The nanobody covered a surface of helices and connecting loops on an HTH araC/xylS-type domain-containing protein from Bacillota, where exposed leucines and tyrosines lay among acidic and basic side chains. The structures and every change in binding were computed, and none was confirmed by measurement.

Target sequence: MLGEAVYIIQNQYSENLTLDDVARQVFISPYYLSHLFREELGVTFLEYLTRIRMEEAKRLLCDRSLTILDISARVGYEDPSYFSKVFKKNTGVSPNQYRK

Starting nanobody: QVQLQESGGGLVQAGGSLRLSCTYSGQDFIPDFMGWFRQAPGKERETVATIRLQNGRTQYADAVKGRFTISRDNAKDTVYLEMNSLKPEDTAVYYCASFEGKGSIDLVDNWGQGTQVTVSS

Predicted complex (target, then binder):
Amino acid sequence: MLGEAVYIIQNQYSENLTLDDVARQVFISPYYLSHLFREELGVTFLEYLTRIRMEEAKRLLCDRSLTILDISARVGYEDPSYFSKVFKKNTGVSPNQYRK
Amino acid sequence: QVQLQESGGGLVQAGGSLRLSCTYSGQDFIPDFMGWFRQAPGKERETVATIRLQNGRTQYADAVKGRFTISRDNAKDTVYLEMNSLKPEDTAVYYCASFEGKGSIDLVDNWGQGTQVTVSS
């Protein structure tokens, strides 16, 4: 059940994914899925999704032909300014600083 | 530790307007869903409006649709509730919240302290 949810996140992180979407795909309530993440993984759903997105963003930033806008969209953020704030909170530096 | 700080509540005449603000802060945390909830005396806390910060999509309770507007300023870590055409039945303590799912009180992670809105007839 949690393993299926993790698999879904790993394959759908680039989409407009919500806790509700994953819970529906694994046939449990969003409340119960939230509980499983906290109890079994020690992180929230959002924290887990963010980790996966940030790891991919770091990889993509090595490709200087991609703009920050491109990378934001590829990892699942429609708003590049929101992406940049999330990235800075997670890594300590902005995406532009990271790729230097 | 996420902190949510509301402001902008007060006393207003029926038909008037108020703008509530909620500033969020926290180490290594940016919320995805935020919203406003309210609790009138003797009633359960209910959802008023929600917004997803990463894309700006909103949802509203039927009772406030067309009168209230939720918005965000991601640069200022702030969410707003613009309340127009206020009615006495809008009188309540208004709470800012962050949460994981789409607008469910059961999924609220953090609550603000609340701000009183009183609408006199």

Residues were numbered sequentially along each chain, without an antibody numbering scheme. In the starting model, the binder's CDR1 lay against target L46 and the helix bearing Y82, K85 and K89. CDR2 reached the target loops around N16 and E78, while CDR3 spanned target L19, D20, Y31 and R38. Every swap was made in the binder and compared with the current lead, initially this starting design.

The first round made E100S in CDR3, and the predicted strength of binding shrank. The glutamate had formed a salt bridge with target R38 and hydrogen bonds to S34 and the F45 backbone. Serine, shorter and uncharged, only grazed target L19, so the position probably needed reach, negative charge or both. The swap was dropped.

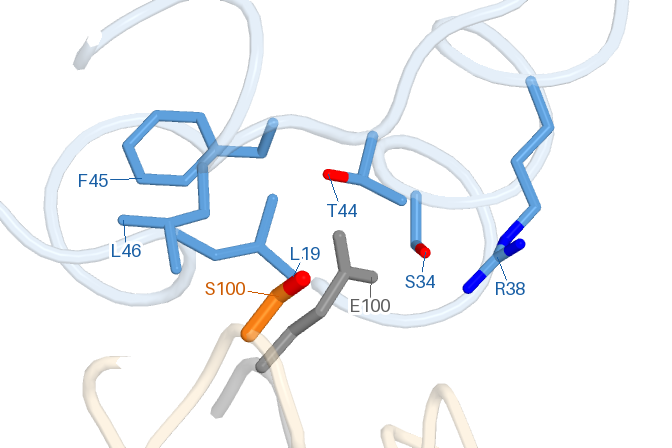
E100S near target S34, R38 and F45, with the old side chain in gray, the new one in orange and target residues in blue. Throughout, dashed lines are the polar contacts of just the one model drawn; a bond that most other predictions lack is treated as absent in the text.

I105L, also in CDR3, was expected to come out level with the current lead. Neither isomer held a lasting contact with the target, which may be why moving the side chain's branch point mattered so little. I105 stayed.

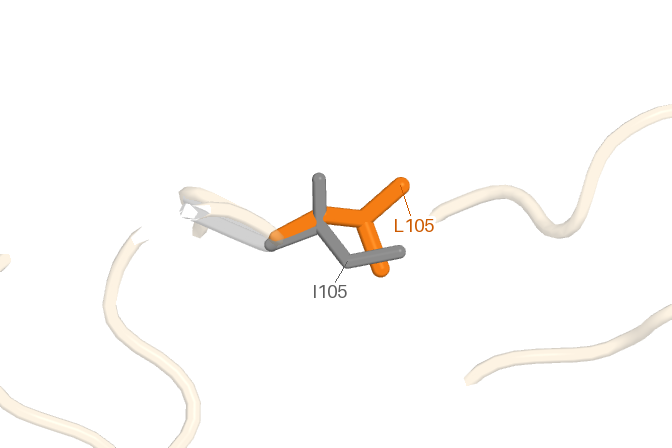
I105L, with no target residue close enough to be drawn.

The modeled complex suggested that D32E in CDR1 loosened binding. Both acids rested against target L46, but the surroundings shifted. Binder F33 left target T18, and binder R52 and Q54 lost hydrogen bonds to the target's L17 backbone and R53, respectively. New bonds from CDR2 to target G76 and E78 apparently did not compensate. The extra methylene may have disturbed how the loops sat, and D32 was retained.

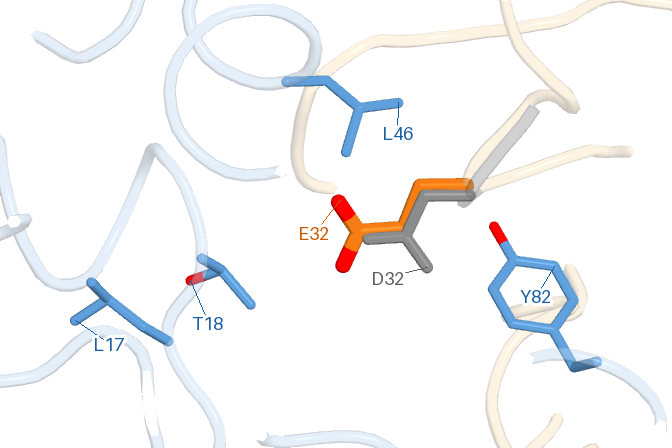
D32E beside target L17, T18, L46 and Y82.

I30E in CDR1 was predicted to be neutral for binding. Isoleucine had lain against target Y82, K85, V86 and K89. Glutamate kept much of that packing and formed salt bridges with the lysines, while binder G26 lost its backbone hydrogen bond to K89. Exposed ion pairs often barely repay the cost of shedding water, which could explain the even trade. The lead was unchanged.

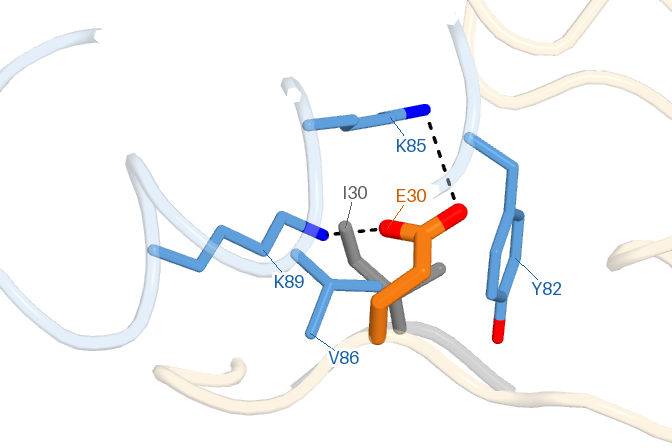
I30E among target Y82, K85, V86 and K89.

For the R52K variant in CDR2, computed binding strength fell sharply. Arginine had hydrogen-bonded to target N16 and the L17 backbone, and lysine kept only the backbone bond. Small gains elsewhere, at target G76 and Y82, did not offset the change. Positive charge alone was apparently not enough, and R52 stayed.

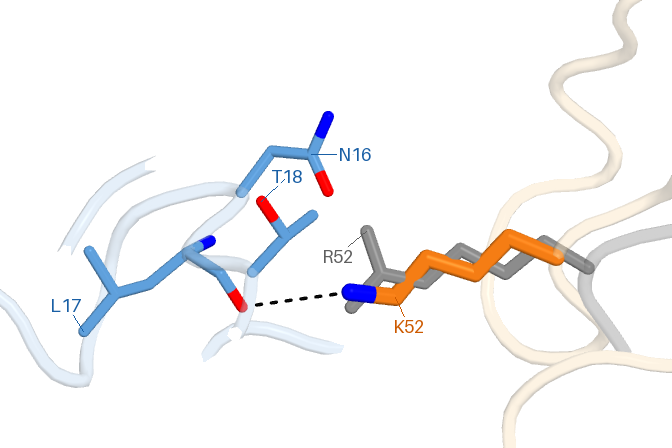
R52K at the target loop of N16, L17 and T18.

The next round combined I30E and P31G in CDR1 with D106E in CDR3, and was expected to come out ahead of the current lead. This time binder E30 left the lysine-bearing helix, settling against target L46 and E47 and hydrogen-bonding to T50, despite the like charge of E47. Binder G31 lost the backbone bond that proline had made to target Y82, and position 106 only brushed target Y31 with either acid. The backbone bond to target K89 passed from binder G26 to F29, and binder R52 gained contact with target T18.

Replacing rigid proline with flexible glycine may have let CDR1 reseat itself, though the round could not divide the credit. All three swaps were carried forward.

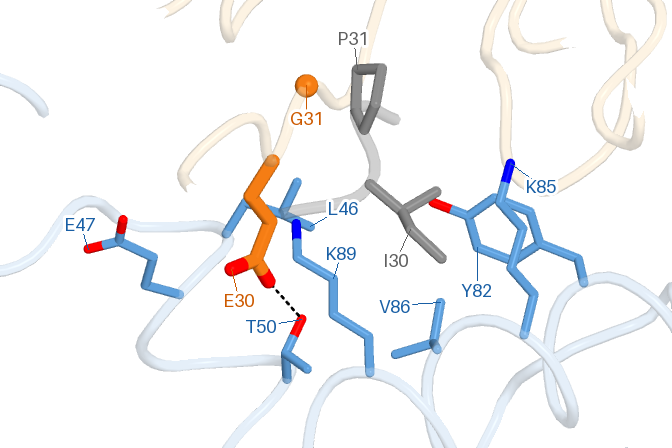
I30E and P31G, with target L46, E47, T50, Y82 and K89.

Modeling suggested that the reversal E30I weakened binding. Isoleucine lay against target T50 and V86, giving up the hydrogen bond to T50 and the contacts with L46 and E47. Contacts with target Y82 and Y77 returned elsewhere, but binder R52 slipped off target T18. Glutamate thus seemed useful in this altered background, although it had been neutral in the original one. E30 stayed.

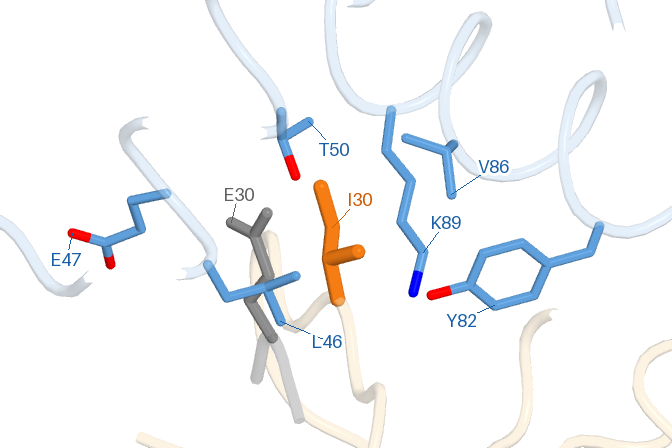
E30I near target L46, E47, T50 and V86.

E30Y in CDR1, with R52S and L53F in CDR2, was predicted to be strongly detrimental to binding. The model could not place this binder reliably, so no new contacts could be read. Serine removed the arginine that had engaged target N16, L17 and T18, a plausible cause given R52K, but either added aromatic ring might also have interfered. None was kept.

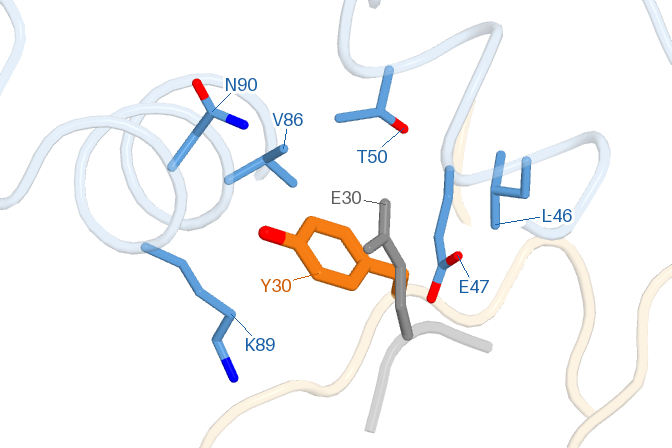
E30Y, with target L46, E47, T50, V86 and K89.

With D109Q in CDR3, predicted binding strength grew. Aspartate had formed a salt bridge with target R38, whereas glutamine only skimmed R38 and T44, so the contacts did not explain the gain. Binder E100 already paired with that arginine, and a second acid nearby may have cost more in repulsion or desolvation than it returned. This variant became the current lead.

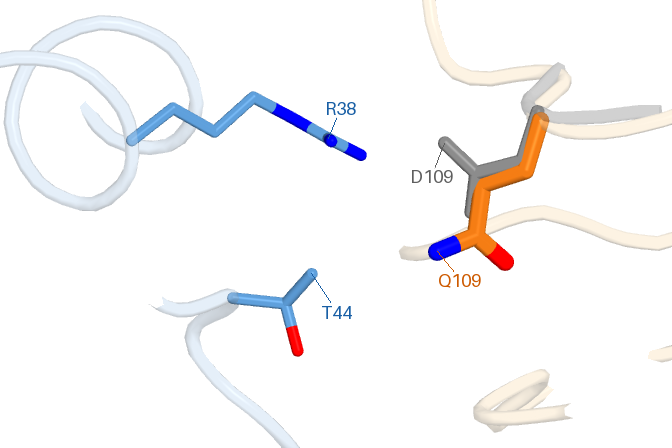
D109Q beside target R38 and T44.

A CDR3 round of E100S, V108A and Q109D was expected to fall behind the current lead. Binder position 100 lost its bonds to target S34 and R38, D109 regained its salt bridge to R38, and position 108 had no stable contact either way. An acid at 109 apparently could not stand in for E100. The result agreed with the earlier single swaps at 100 and 109 but left the effect of V108A unknown. All three were discarded.

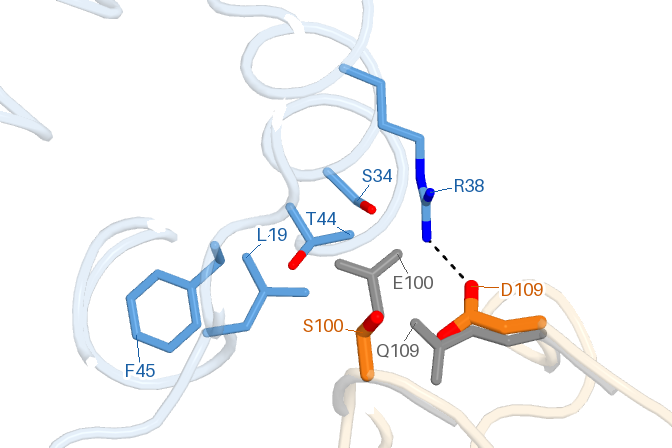
E100S and Q109D, with target L19, S34, R38 and T44.

The model suggested that G31I in CDR1 left binding essentially unchanged. Glycine had been at the fringe of target L46, and isoleucine only grazed L46 and Y82. Binder E30 moved away from target E47 and bonded to T50, while binder F29 lost its backbone bond to target K89, changes that may have cancelled. G31 remained.

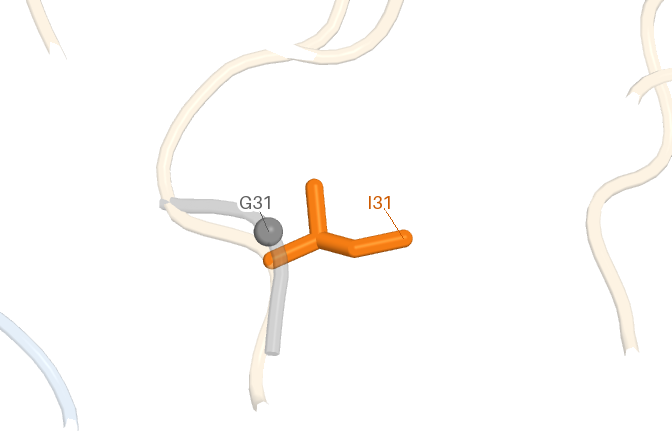
G31I, with no target residue close enough to be drawn.

R52Y in CDR2 was likely, by the prediction, to be very damaging to binding. Tyrosine still hydrogen-bonded to target N16 but lost the L17 backbone bond and the contact with T18, and binder N55 lost its own bond to N16. The rest of CDR2 gained contacts with target Y77, E78 and Y82, yet a rigid, neutral ring seemed a poor substitute for arginine. The swap was dropped.

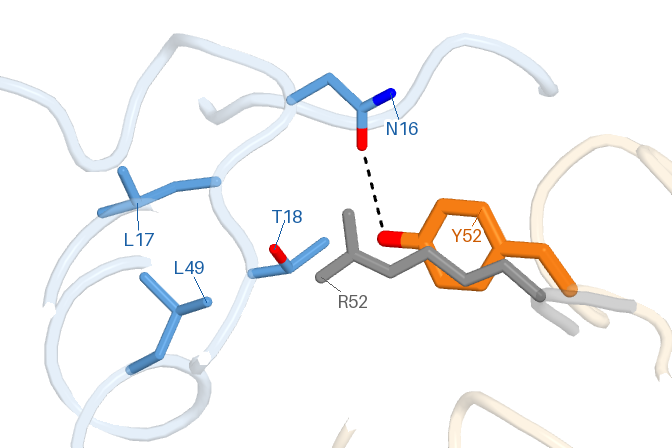
R52Y near target N16, L17, T18 and L49.

For the G31S variant in CDR1, computed binding strength persisted. Serine, like glycine, lay only at the edge of target L46. Together with G31I, this suggested a tolerant position where glycine's particular flexibility was not required. The lead kept G31.

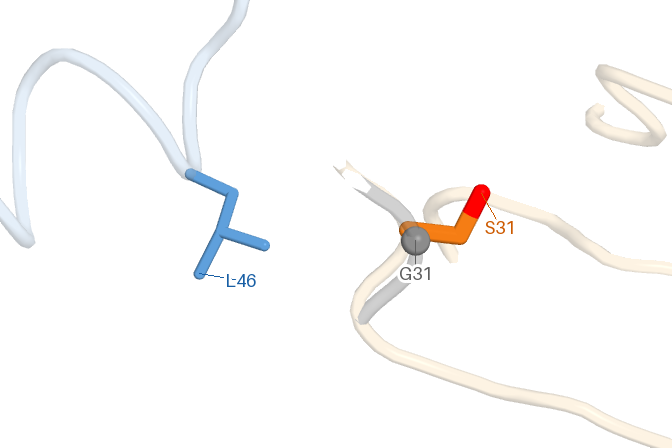
G31S beside target L46.

R52N in CDR2 was expected to come out far behind the current lead. Asparagine barely reached target N16 and made none of arginine's contacts with L17 and T18. Although polar, it was probably too short for this site, and renewed packing elsewhere on target Y77, E78 and Y82 did not rescue it. R52 was retained.

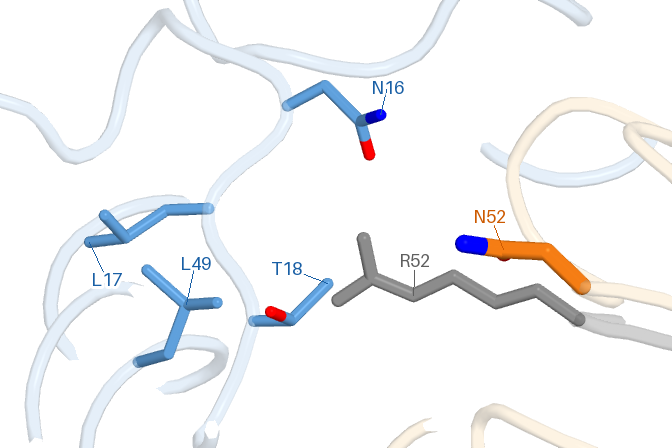
R52N facing target N16, L17 and T18.

The calculation suggested that D32K in CDR1 greatly loosened binding. Aspartate had sat against target L46, and with lysine no dependable binding arrangement emerged. Charge reversal might have contributed, but since D32E had also fared worse, added length was the shared suspect. D32 stayed.

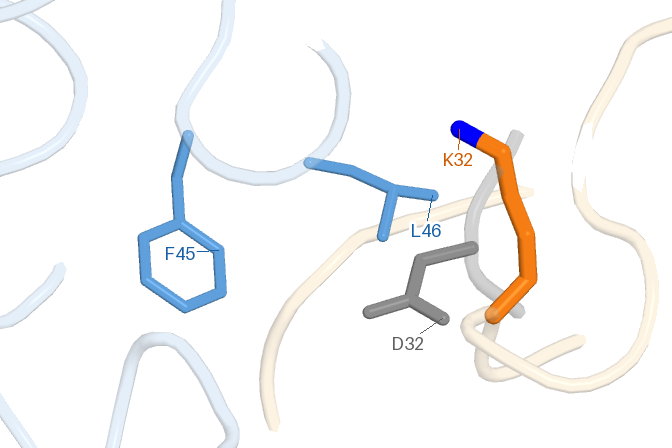
D32K near target F45 and L46.

F99L in CDR3 was predicted to be beneficial for binding. Neither residue made steady contact with the target, so the contacts offered no explanation. A smaller hydrophobic side chain at the base of the loop may have helped position the residues that followed it. The swap was carried into the current lead.

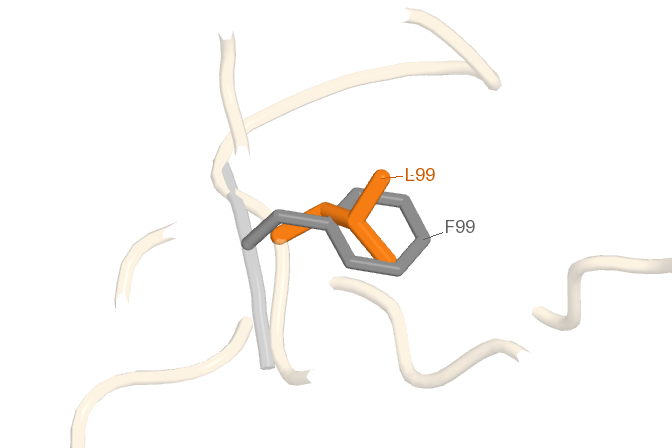
F99L, with no target residue close enough to be drawn.

For the variant combining E30I in CDR1, Q54N in CDR2 and K102S in CDR3, predicted binding strength dropped steeply. Binder I30 traded target E47 for L46. Binder N54 lost glutamine's hydrogen bond to target R53 but bonded to the backbone at G76, E78 and D79. Binder S102 kept the backbone bond to target D20 and added a side-chain bond, while giving up lysine's packing and positive charge beside that acid. Binder E106 also left target Y31.

New hydrogen bonds were evidently no guarantee of improvement. E30I had been unfavorable alone, but the blame here could not be apportioned, and the set was dropped.

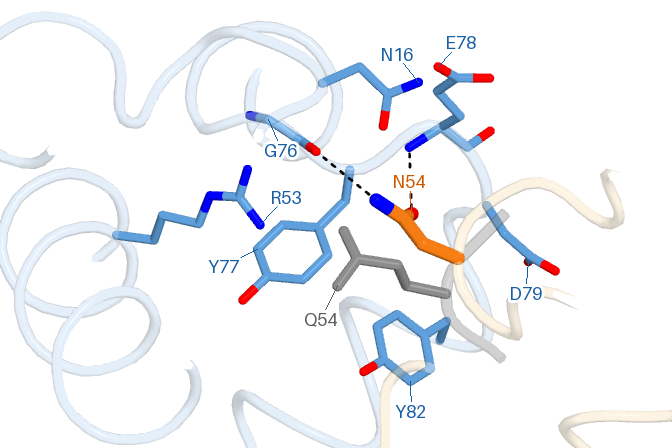
Q54N among target R53, G76, Y77, E78, D79 and Y82.

F29L and F33L in CDR1, with E106D in CDR3, were expected to land well behind the current lead. Binder position 29 lost its backbone bond to target K89, position 33 lost touch with T18, and the shorter acid at 106 only brushed Y31. Binder R52, though unchanged, lost its hydrogen bonds to target N16 and L17. The phenylalanines may have braced the neighboring loops, but no swap was isolated, and none was kept.

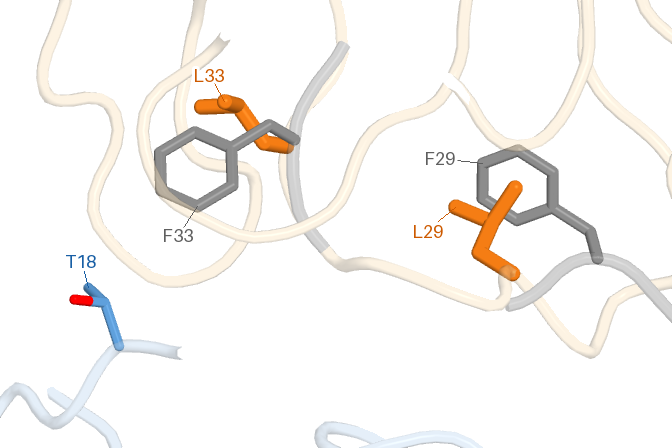
F29L and F33L, with target T18.

The modeled complex suggested that R52K in CDR2, now made on the current lead, loosened binding severely. This time lysine kept the bonds to target N16 and the L17 backbone as well as the contact with T18, so lost contacts did not account for the result. Arginine's broad, flat guanidinium group may have fitted this loop in a way that no tested replacement could. R52 stayed.

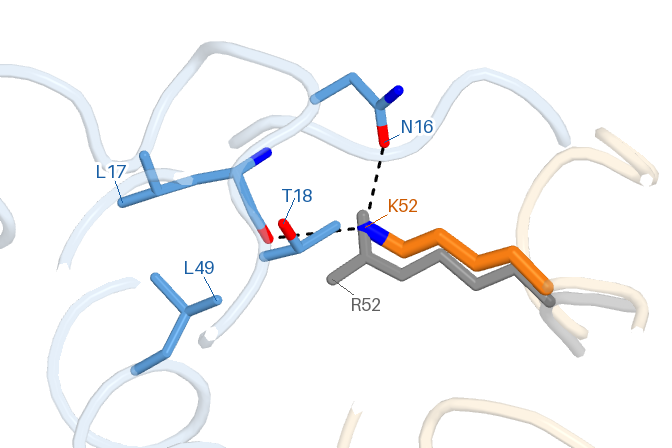
R52K with target N16, L17, T18 and L49.

The best design overall was the lead established by F99L. It carried I30E, P31G, F99L, D106E and D109Q, had a confidently modeled interface, and was predicted to bind far better than the start.

Final nanobody: QVQLQESGGGLVQAGGSLRLSCTYSGQDFEGDFMGWFRQAPGKERETVATIRLQNGRTQYADAVKGRFTISRDNAKDTVYLEMNSLKPEDTAVYYCASLEGKGSIELVQNWGQGTQVTVSS

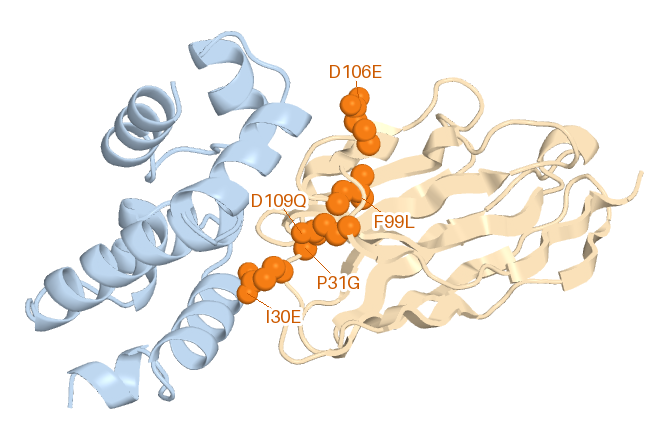
The whole final complex, with the target in pale blue, the binder in pale orange and side chains that differ from the start as orange spheres.

Against this target, the predictions most clearly favored arginine at binder position 52, facing the target's N16 to T18 loop. Lysine, tyrosine and asparagine were all costly there. They also favored the long acid E100 against target S34 and R38, and the short D32 against target L46. Glutamate beat isoleucine at binder position 30 only in the background with G31 and E106. Neutral glutamine was preferred at 109 and leucine at 99, despite little or no target contact, while position 31 accepted glycine, serine or isoleucine, and 105 accepted leucine or isoleucine.

The remaining modeled interface was not tested residue by residue. Binder F29 and F33 met target K89 and T18, Q54 met R53 and Y82, K102 met D20, and E106 met Y31. Binder L107 covered the hydrophobic patch of target L19, P30 and Y31, while binder R57, R72 and D77 formed salt bridges with target E78, D79 and K85, respectively. The predictions favored leaving this network intact and avoiding any replacement of R52, a longer side chain at 32, serine at 100 or aspartate at 109.